# A nanobody against a Nocardiaceae carrier domain

The starting design was a 117-residue nanobody seated against a largely helical face of a carrier domain-containing protein from Nocardiaceae.

Target: MTASNRSSSSPGQSRTQTHSRVQPTDHSDGEQRNMSKQRMATTITSFWERALGEENLTLDDNFFDLGGDSLTAAKILALIQREYGLQAELHLIFNNPTIEEFVEAVDEELAGVAPRGEDA

Starting nanobody: EVQLVESGGGLVQPGGSLTLSCAASGFTISGLDMAWYRQAPGKKRELVAYISTGNIPIYMKSVKGRFTISRDNAKNSVYLQMNSLRAEDTAVYYCAADDEPRGRVYWGQGTLVTVSS

All structures and outcomes here were computed, and none was checked by experiment. Numbering runs sequentially along each chain and follows no antibody scheme.

In the binder's CDR2, Y50 lay against target A74 and A78, I56 against target Q81 and R82, and I58 across target A74, L77, A78, Q81 and L90, while T53 hydrogen-bonded to target R82. In CDR3, V105 met target L71. Binder K64, D98 and E100 formed salt bridges with target E89, K75 and R50, respectively. Each candidate was made by editing the best nanobody so far, called the parent.

## CDR2 and neighbouring CDR1

Y50S/Y59D replaced the tyrosine on target A74 and A78 and another that grazed target L90. Predicted affinity went down. The candidate could not be placed reliably, so lost ring packing was only a possible cause.

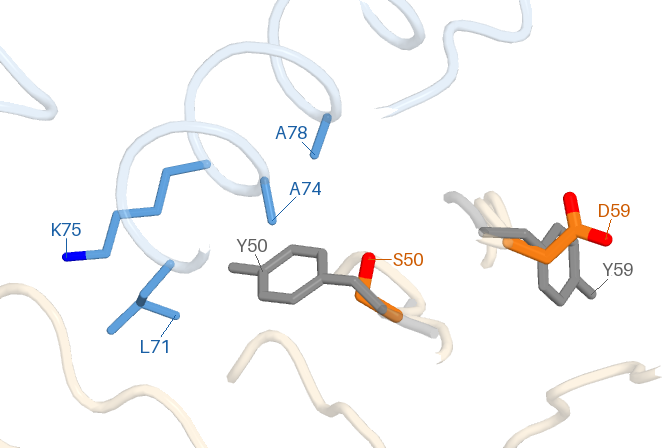
Y50S/Y59D on the parent's pose, with old side chains gray, new ones orange, and target L71, A74, K75 and A78 blue. Only one of the repeated predictions is pictured each time, with dashes for its possible hydrogen bonds; some don't hold up in repeat predictions, and the text doesn't count them.

L32Y changed a CDR1 leucine that had no lasting contact with the target. With this edit, expected affinity rose, and the candidate became the parent. The tyrosine made no lasting contact either, so direct contacts did not explain the gain.

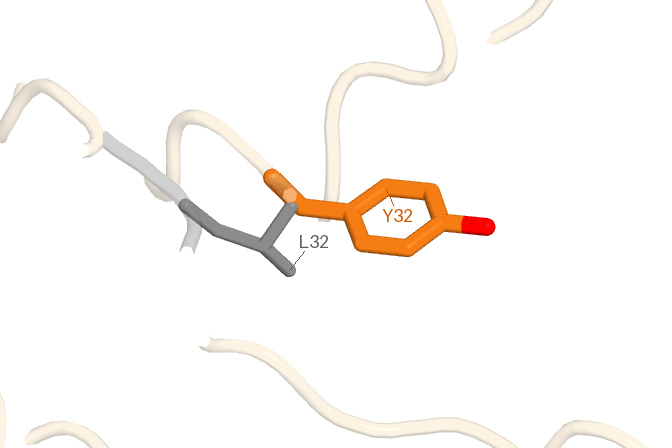
L32Y, with no target residue near enough to draw.

## CDR2 against the target helix

In this parent, binder Y50 rested on target L71, A74 and K75, and binder S52 brushed target A78. Y50G/S52W changed both, and predicted affinity was severely compromised. No dependable pose emerged; a ring at 52 apparently could not stand in for one at 50.

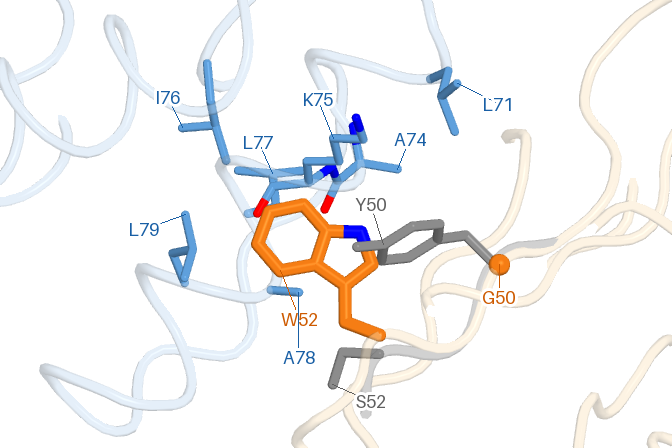
Y50G/S52W on the parent's pose, near target L71, A74, K75 and A78.

S52F/I58M altered the same serine and the isoleucine covering target A74, L77, A78 and L90. The pair greatly weakened modelled binding and left the pose uncertain. Phenylalanine may have crowded the helix, or flexible methionine may have fitted less snugly than branched isoleucine.

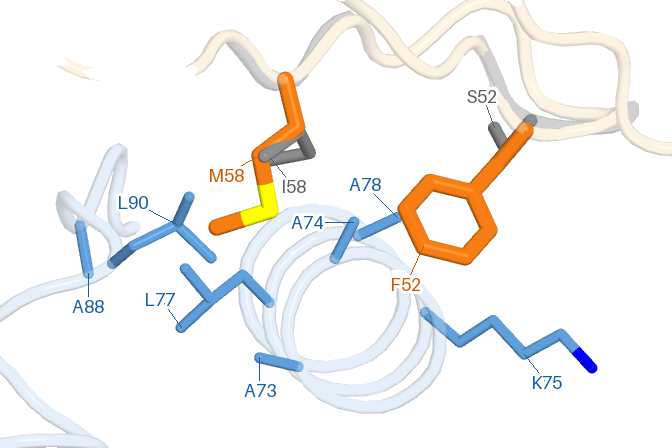
S52F/I58M on the parent's pose, near target A74, L77, A78 and L90.

Y50F/I58T removed the hydroxyl from the ring on target L71, A74 and K75 and put threonine in place of the isoleucine by target L77. Relative to the parent, the computed association was much weaker, with no trustworthy pose. Either the missing hydroxyl or the smaller, more polar residue at 58 could have been responsible.

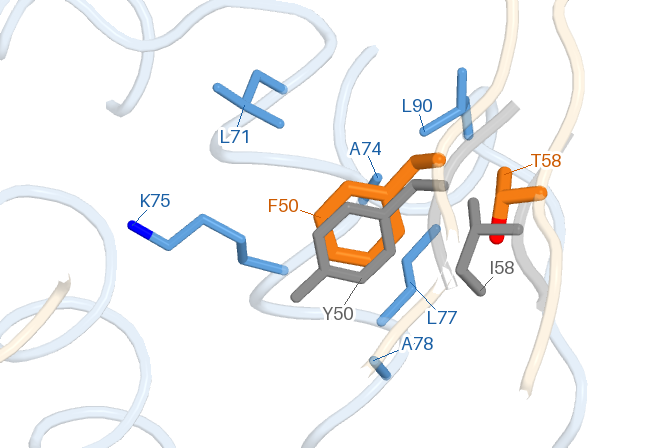
Y50F/I58T with target L71, A74, K75, L77, A78 and L90.

Y50G alone removed the side chain lying on target L71, A74 and K75. Predicted affinity dropped sharply, and the binder found no convincing seat. This isolated Y50, whose broad ring probably covered both the small alanine and the aliphatic parts of its neighbours.

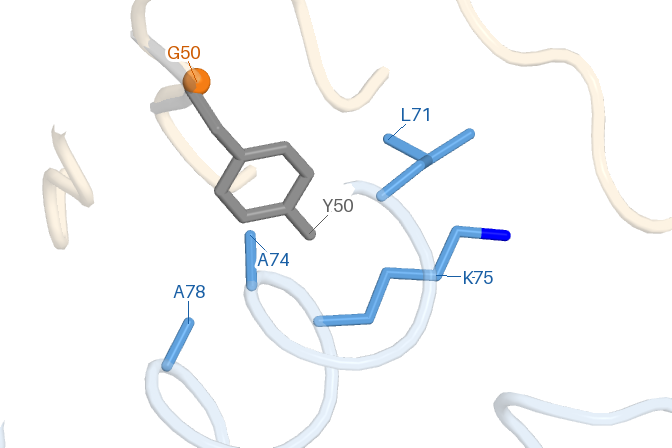
Y50G on the parent's pose, facing target L71, A74, K75 and A78.

I56F/I58M exchanged two isoleucines, the first on target A78, Q81 and R82, the second on the patch around target L77. With these edits, expected affinity fell steeply. The pose was unreliable, but compact, β-branched residues plausibly suited both the binder's strand and the helix opposite.

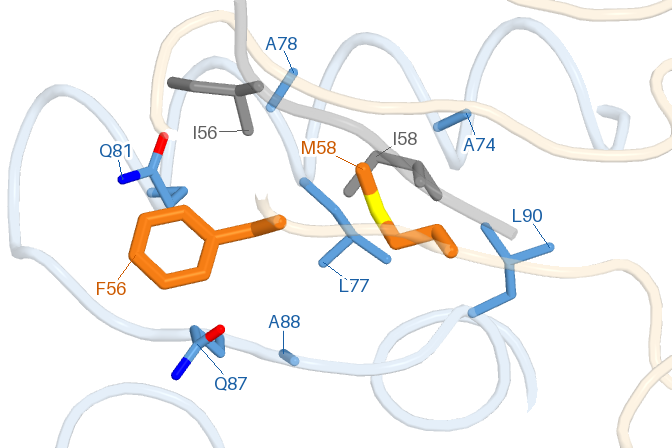
I56F/I58M with target A74, L77, A78, Q81 and L90.

Y50A/I56V shortened the residues lying on target L71, A74 and K75 and on target A78, Q81 and R82. Modelled affinity was badly compromised, and no clear pose remained. Both edits removed packing surface, though losing the ring might have been enough.

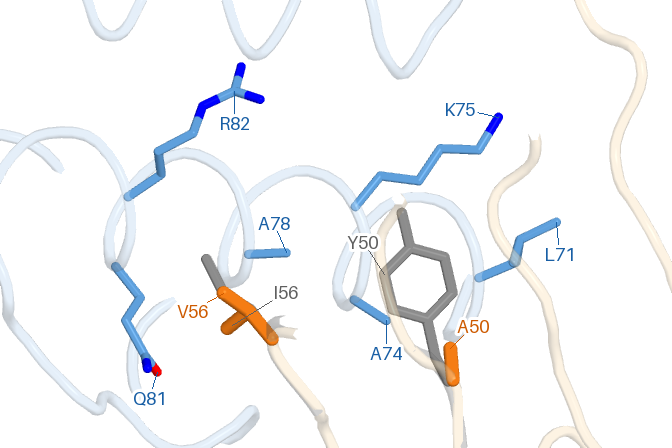
Y50A/I56V on the parent's pose, opposite target L71, A74, A78 and R82.

S52F/I58Y put aromatics in place of the serine near target A78 and the isoleucine on target A74, L77, A78 and L90. This weakened predicted binding greatly. The placement was doubtful, perhaps because the rings held CDR2 off the helix.

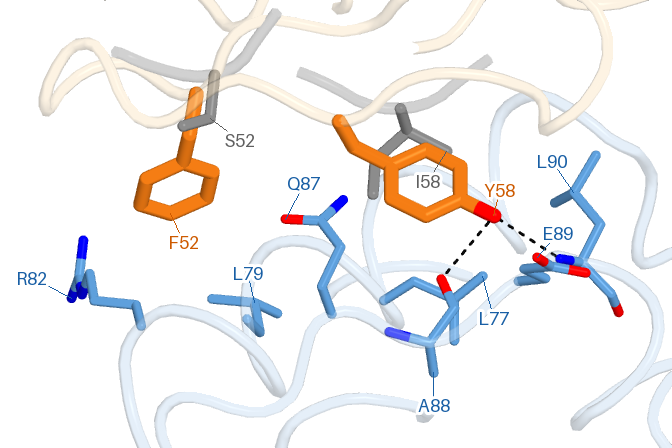
S52F/I58Y with target L77, L79, R82 and L90.

## CDR3 and the flanks of the CDR2 patch

Y50S/E100K shrank the tyrosine on target L71, A74 and K75 and reversed the charge of a glutamate that now only skimmed target R50 and K75. The computed association was far weaker than the parent's, without a settled pose. Charge repulsion may have added to the cost of losing the ring.

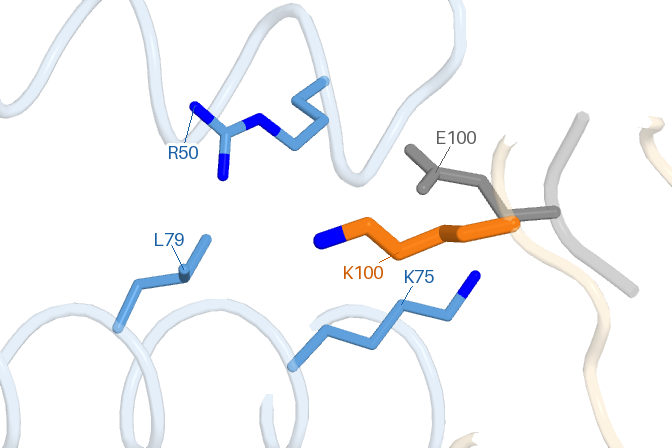
E100K on the parent's pose, near target R50, K75 and L79.

N55G/V105I edited a CDR2 and a CDR3 residue, neither in steady contact with the target in this parent. Predicted affinity went up, and both edits were carried forward. Binder I105 now reached target L71, while G55 still made no lasting contact. The extra hydrophobic contact may have helped, or glycine may have eased the CDR2 turn.

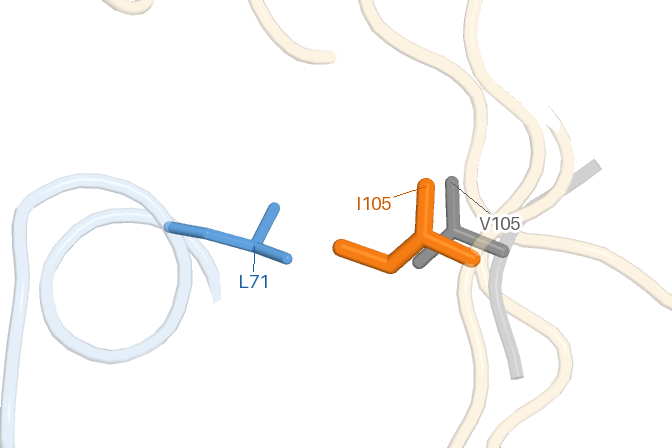
V105I beside target L71.

I56F/E100Y replaced the isoleucine on target A78, Q81 and R82 and the glutamate brushing target R50 and K75. In a binder carrying both, expected affinity fell a long way. With no reliable pose, crowding at 56 and the loss of a complementary charge both remained possible.

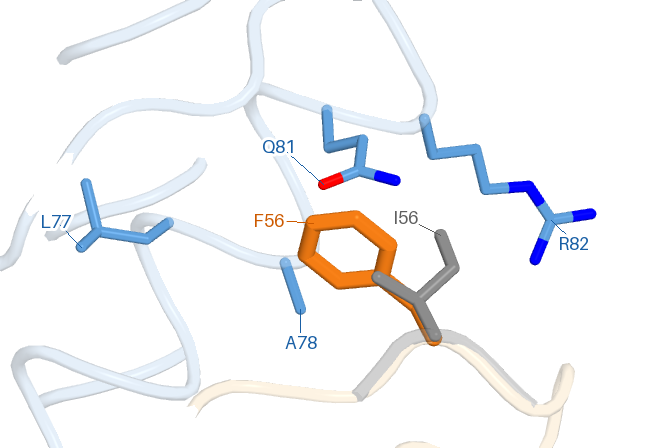
I56F on the parent's pose, near target L77, A78, Q81 and R82.

D98N neutralized the aspartate that formed a salt bridge with target K75. Predicted affinity was heavily compromised. The asparagine lost the bridge and merely grazed target L71. Since the two side chains are nearly the same size, charge was very likely what mattered.

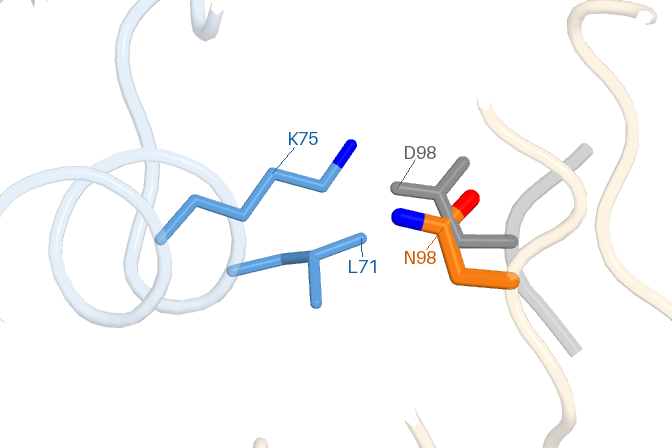
D98N with target L71 and K75.

G55R/I105V replaced the glycine, which had no regular target partner, and trimmed the isoleucine on target L71. Together they weakened modelled binding greatly. Binder R55 found no steady partner, and V105 only brushed the leucine. Reduced cover of that leucine, a strained turn or positive charge near a basic surface could each have contributed.

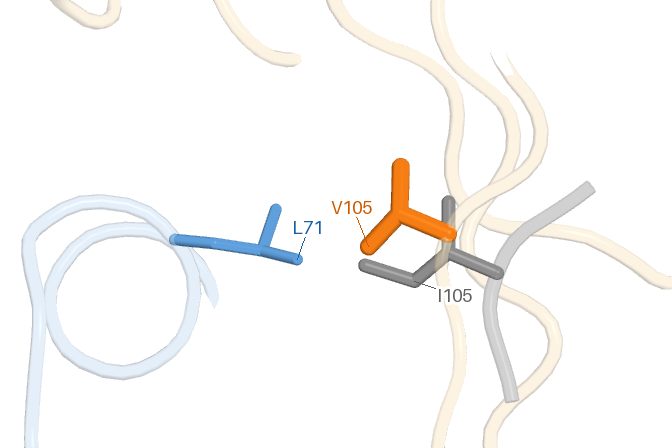
I105V beside target L71.

S52M/I56W enlarged the serine at the edge of target A78 and the isoleucine on target A78, Q81 and R82. Against the parent, the predicted association was much weaker. No credible pose resulted, again suggesting little room for bulk between CDR2 and the helix.

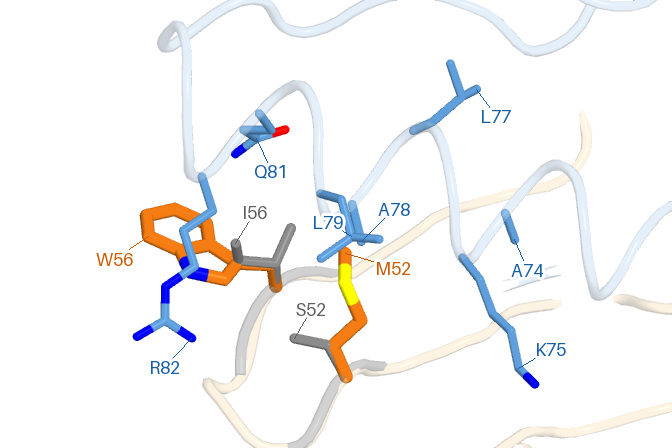
S52M/I56W on the parent's pose, facing target K75, A78, Q81 and R82.

## Around target L71 and K75

D98F/I105M changed the aspartate paired with target K75 and the isoleucine on target L71. Predicted affinity went far down. Binder F98 settled against that leucine, M105 lost steady contact, and E100 took up a salt bridge with target K75. These new contacts apparently could not make up for the old ones.

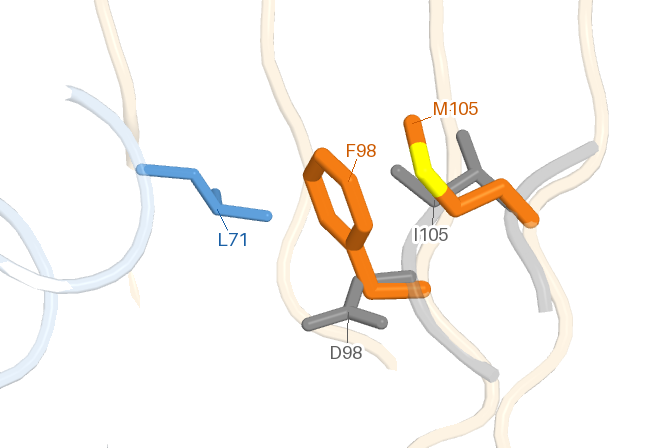
D98F/I105M near target L71, with the parent laid onto the new pose.

Y50D substituted a carboxylate for the ring on target L71, A74 and K75. With aspartate there, expected affinity fell sharply, and the pose was indeterminate. Despite the nearby lysine, this site seemed to need broad packing, and burying a charge is costly.

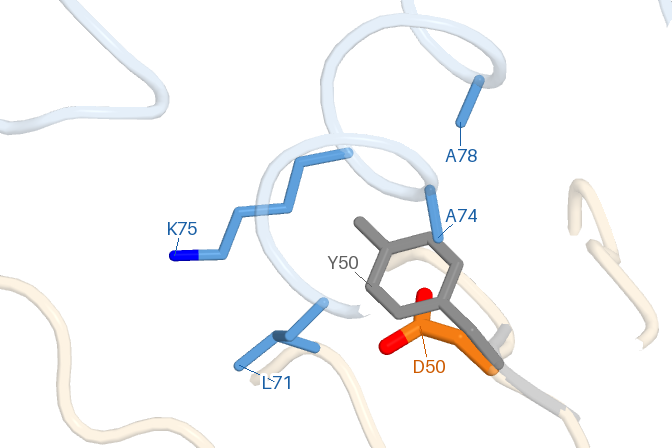
Y50D on the parent's pose, facing target L71, A74, K75 and A78.

Y50I/S52W replaced that same ring and the serine skimming target A78. Computed affinity was severely compromised, with no secure placement. An aliphatic residue may have been a poor substitute for the flat ring, though the tryptophan could equally have interfered.

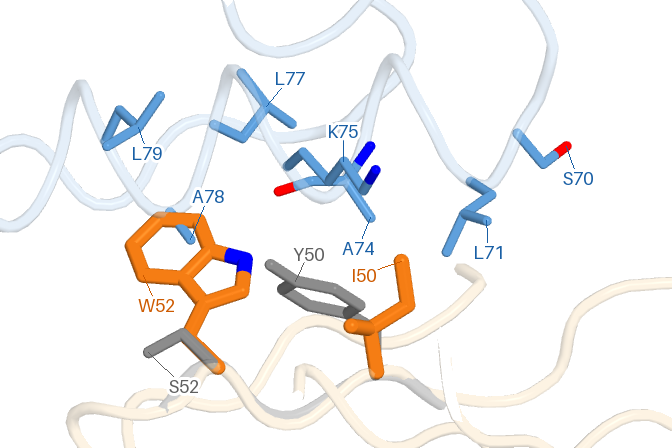
Y50I/S52W on the parent's pose, near target L71, A74, K75 and A78.

R104I/I105V replaced an arginine lacking any steady target contact and shortened the isoleucine on target L71. The pair greatly improved predicted binding and was kept. Binder I104 took over the leucine as V105 lost steady contact; E100 also came to lie against target R50, and I58 no longer rested on target L90. Position 104 may have offered a better approach to the leucine, and removing a positive charge may have suited this basic surface, but neither edit was tested alone.

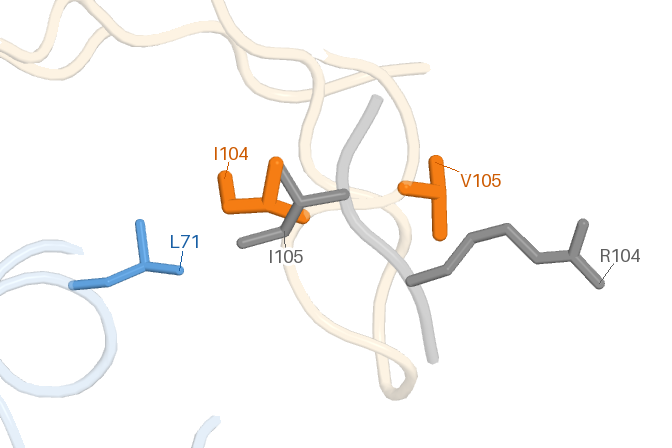
R104I/I105V near target L71, with the parent laid onto the new pose.

## The whole interface

The best design carried L32Y/N55G/R104I, with position 105 back at its starting valine. Its predicted binding was far better than that of the starting design, and its interface was modelled with confidence.

Final nanobody: EVQLVESGGGLVQPGGSLTLSCAASGFTISGYDMAWYRQAPGKKRELVAYISTGGIPIYMKSVKGRFTISRDNAKNSVYLQMNSLRAEDTAVYYCAADDEPRGIVYWGQGTLVTVSS

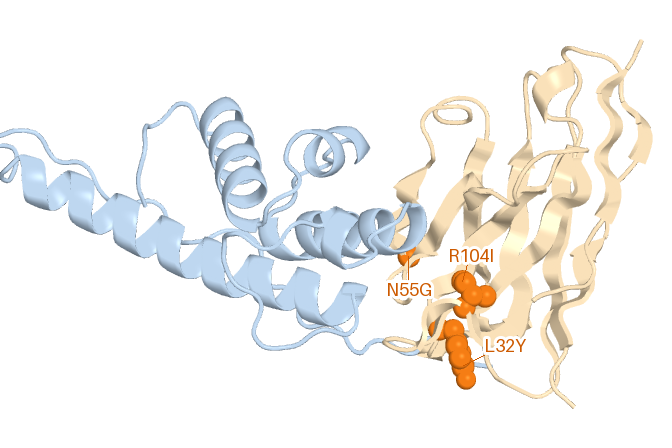
The final complex, with the target pale blue, the binder pale orange and side chains that differ from the start as orange spheres.

The predictions favored a closely fitted CDR2: tyrosine at 50 over target L71, A74 and K75, isoleucine at 56 on target A78, Q81 and R82, and isoleucine at 58 on target A74, L77 and A78. In CDR3 they favored a negative charge at 98 for target K75 and a branched hydrophobic residue on target L71, best supplied by I104. Binder E100 paired with target R50, while framework L47, M60 and K64, never varied, met target S70, L90 and E89, respectively. Away from direct contact, tyrosine was preferred to leucine at 32, and glycine at 55 accompanied a gain without being isolated.

The predictions most clearly disfavored stripping the ring from binder Y50 or the charge from D98. Every candidate that enlarged binder S52 or replaced I56, I58 or E100 also fared far worse, although those edits always came in pairs and their separate costs remained unknown.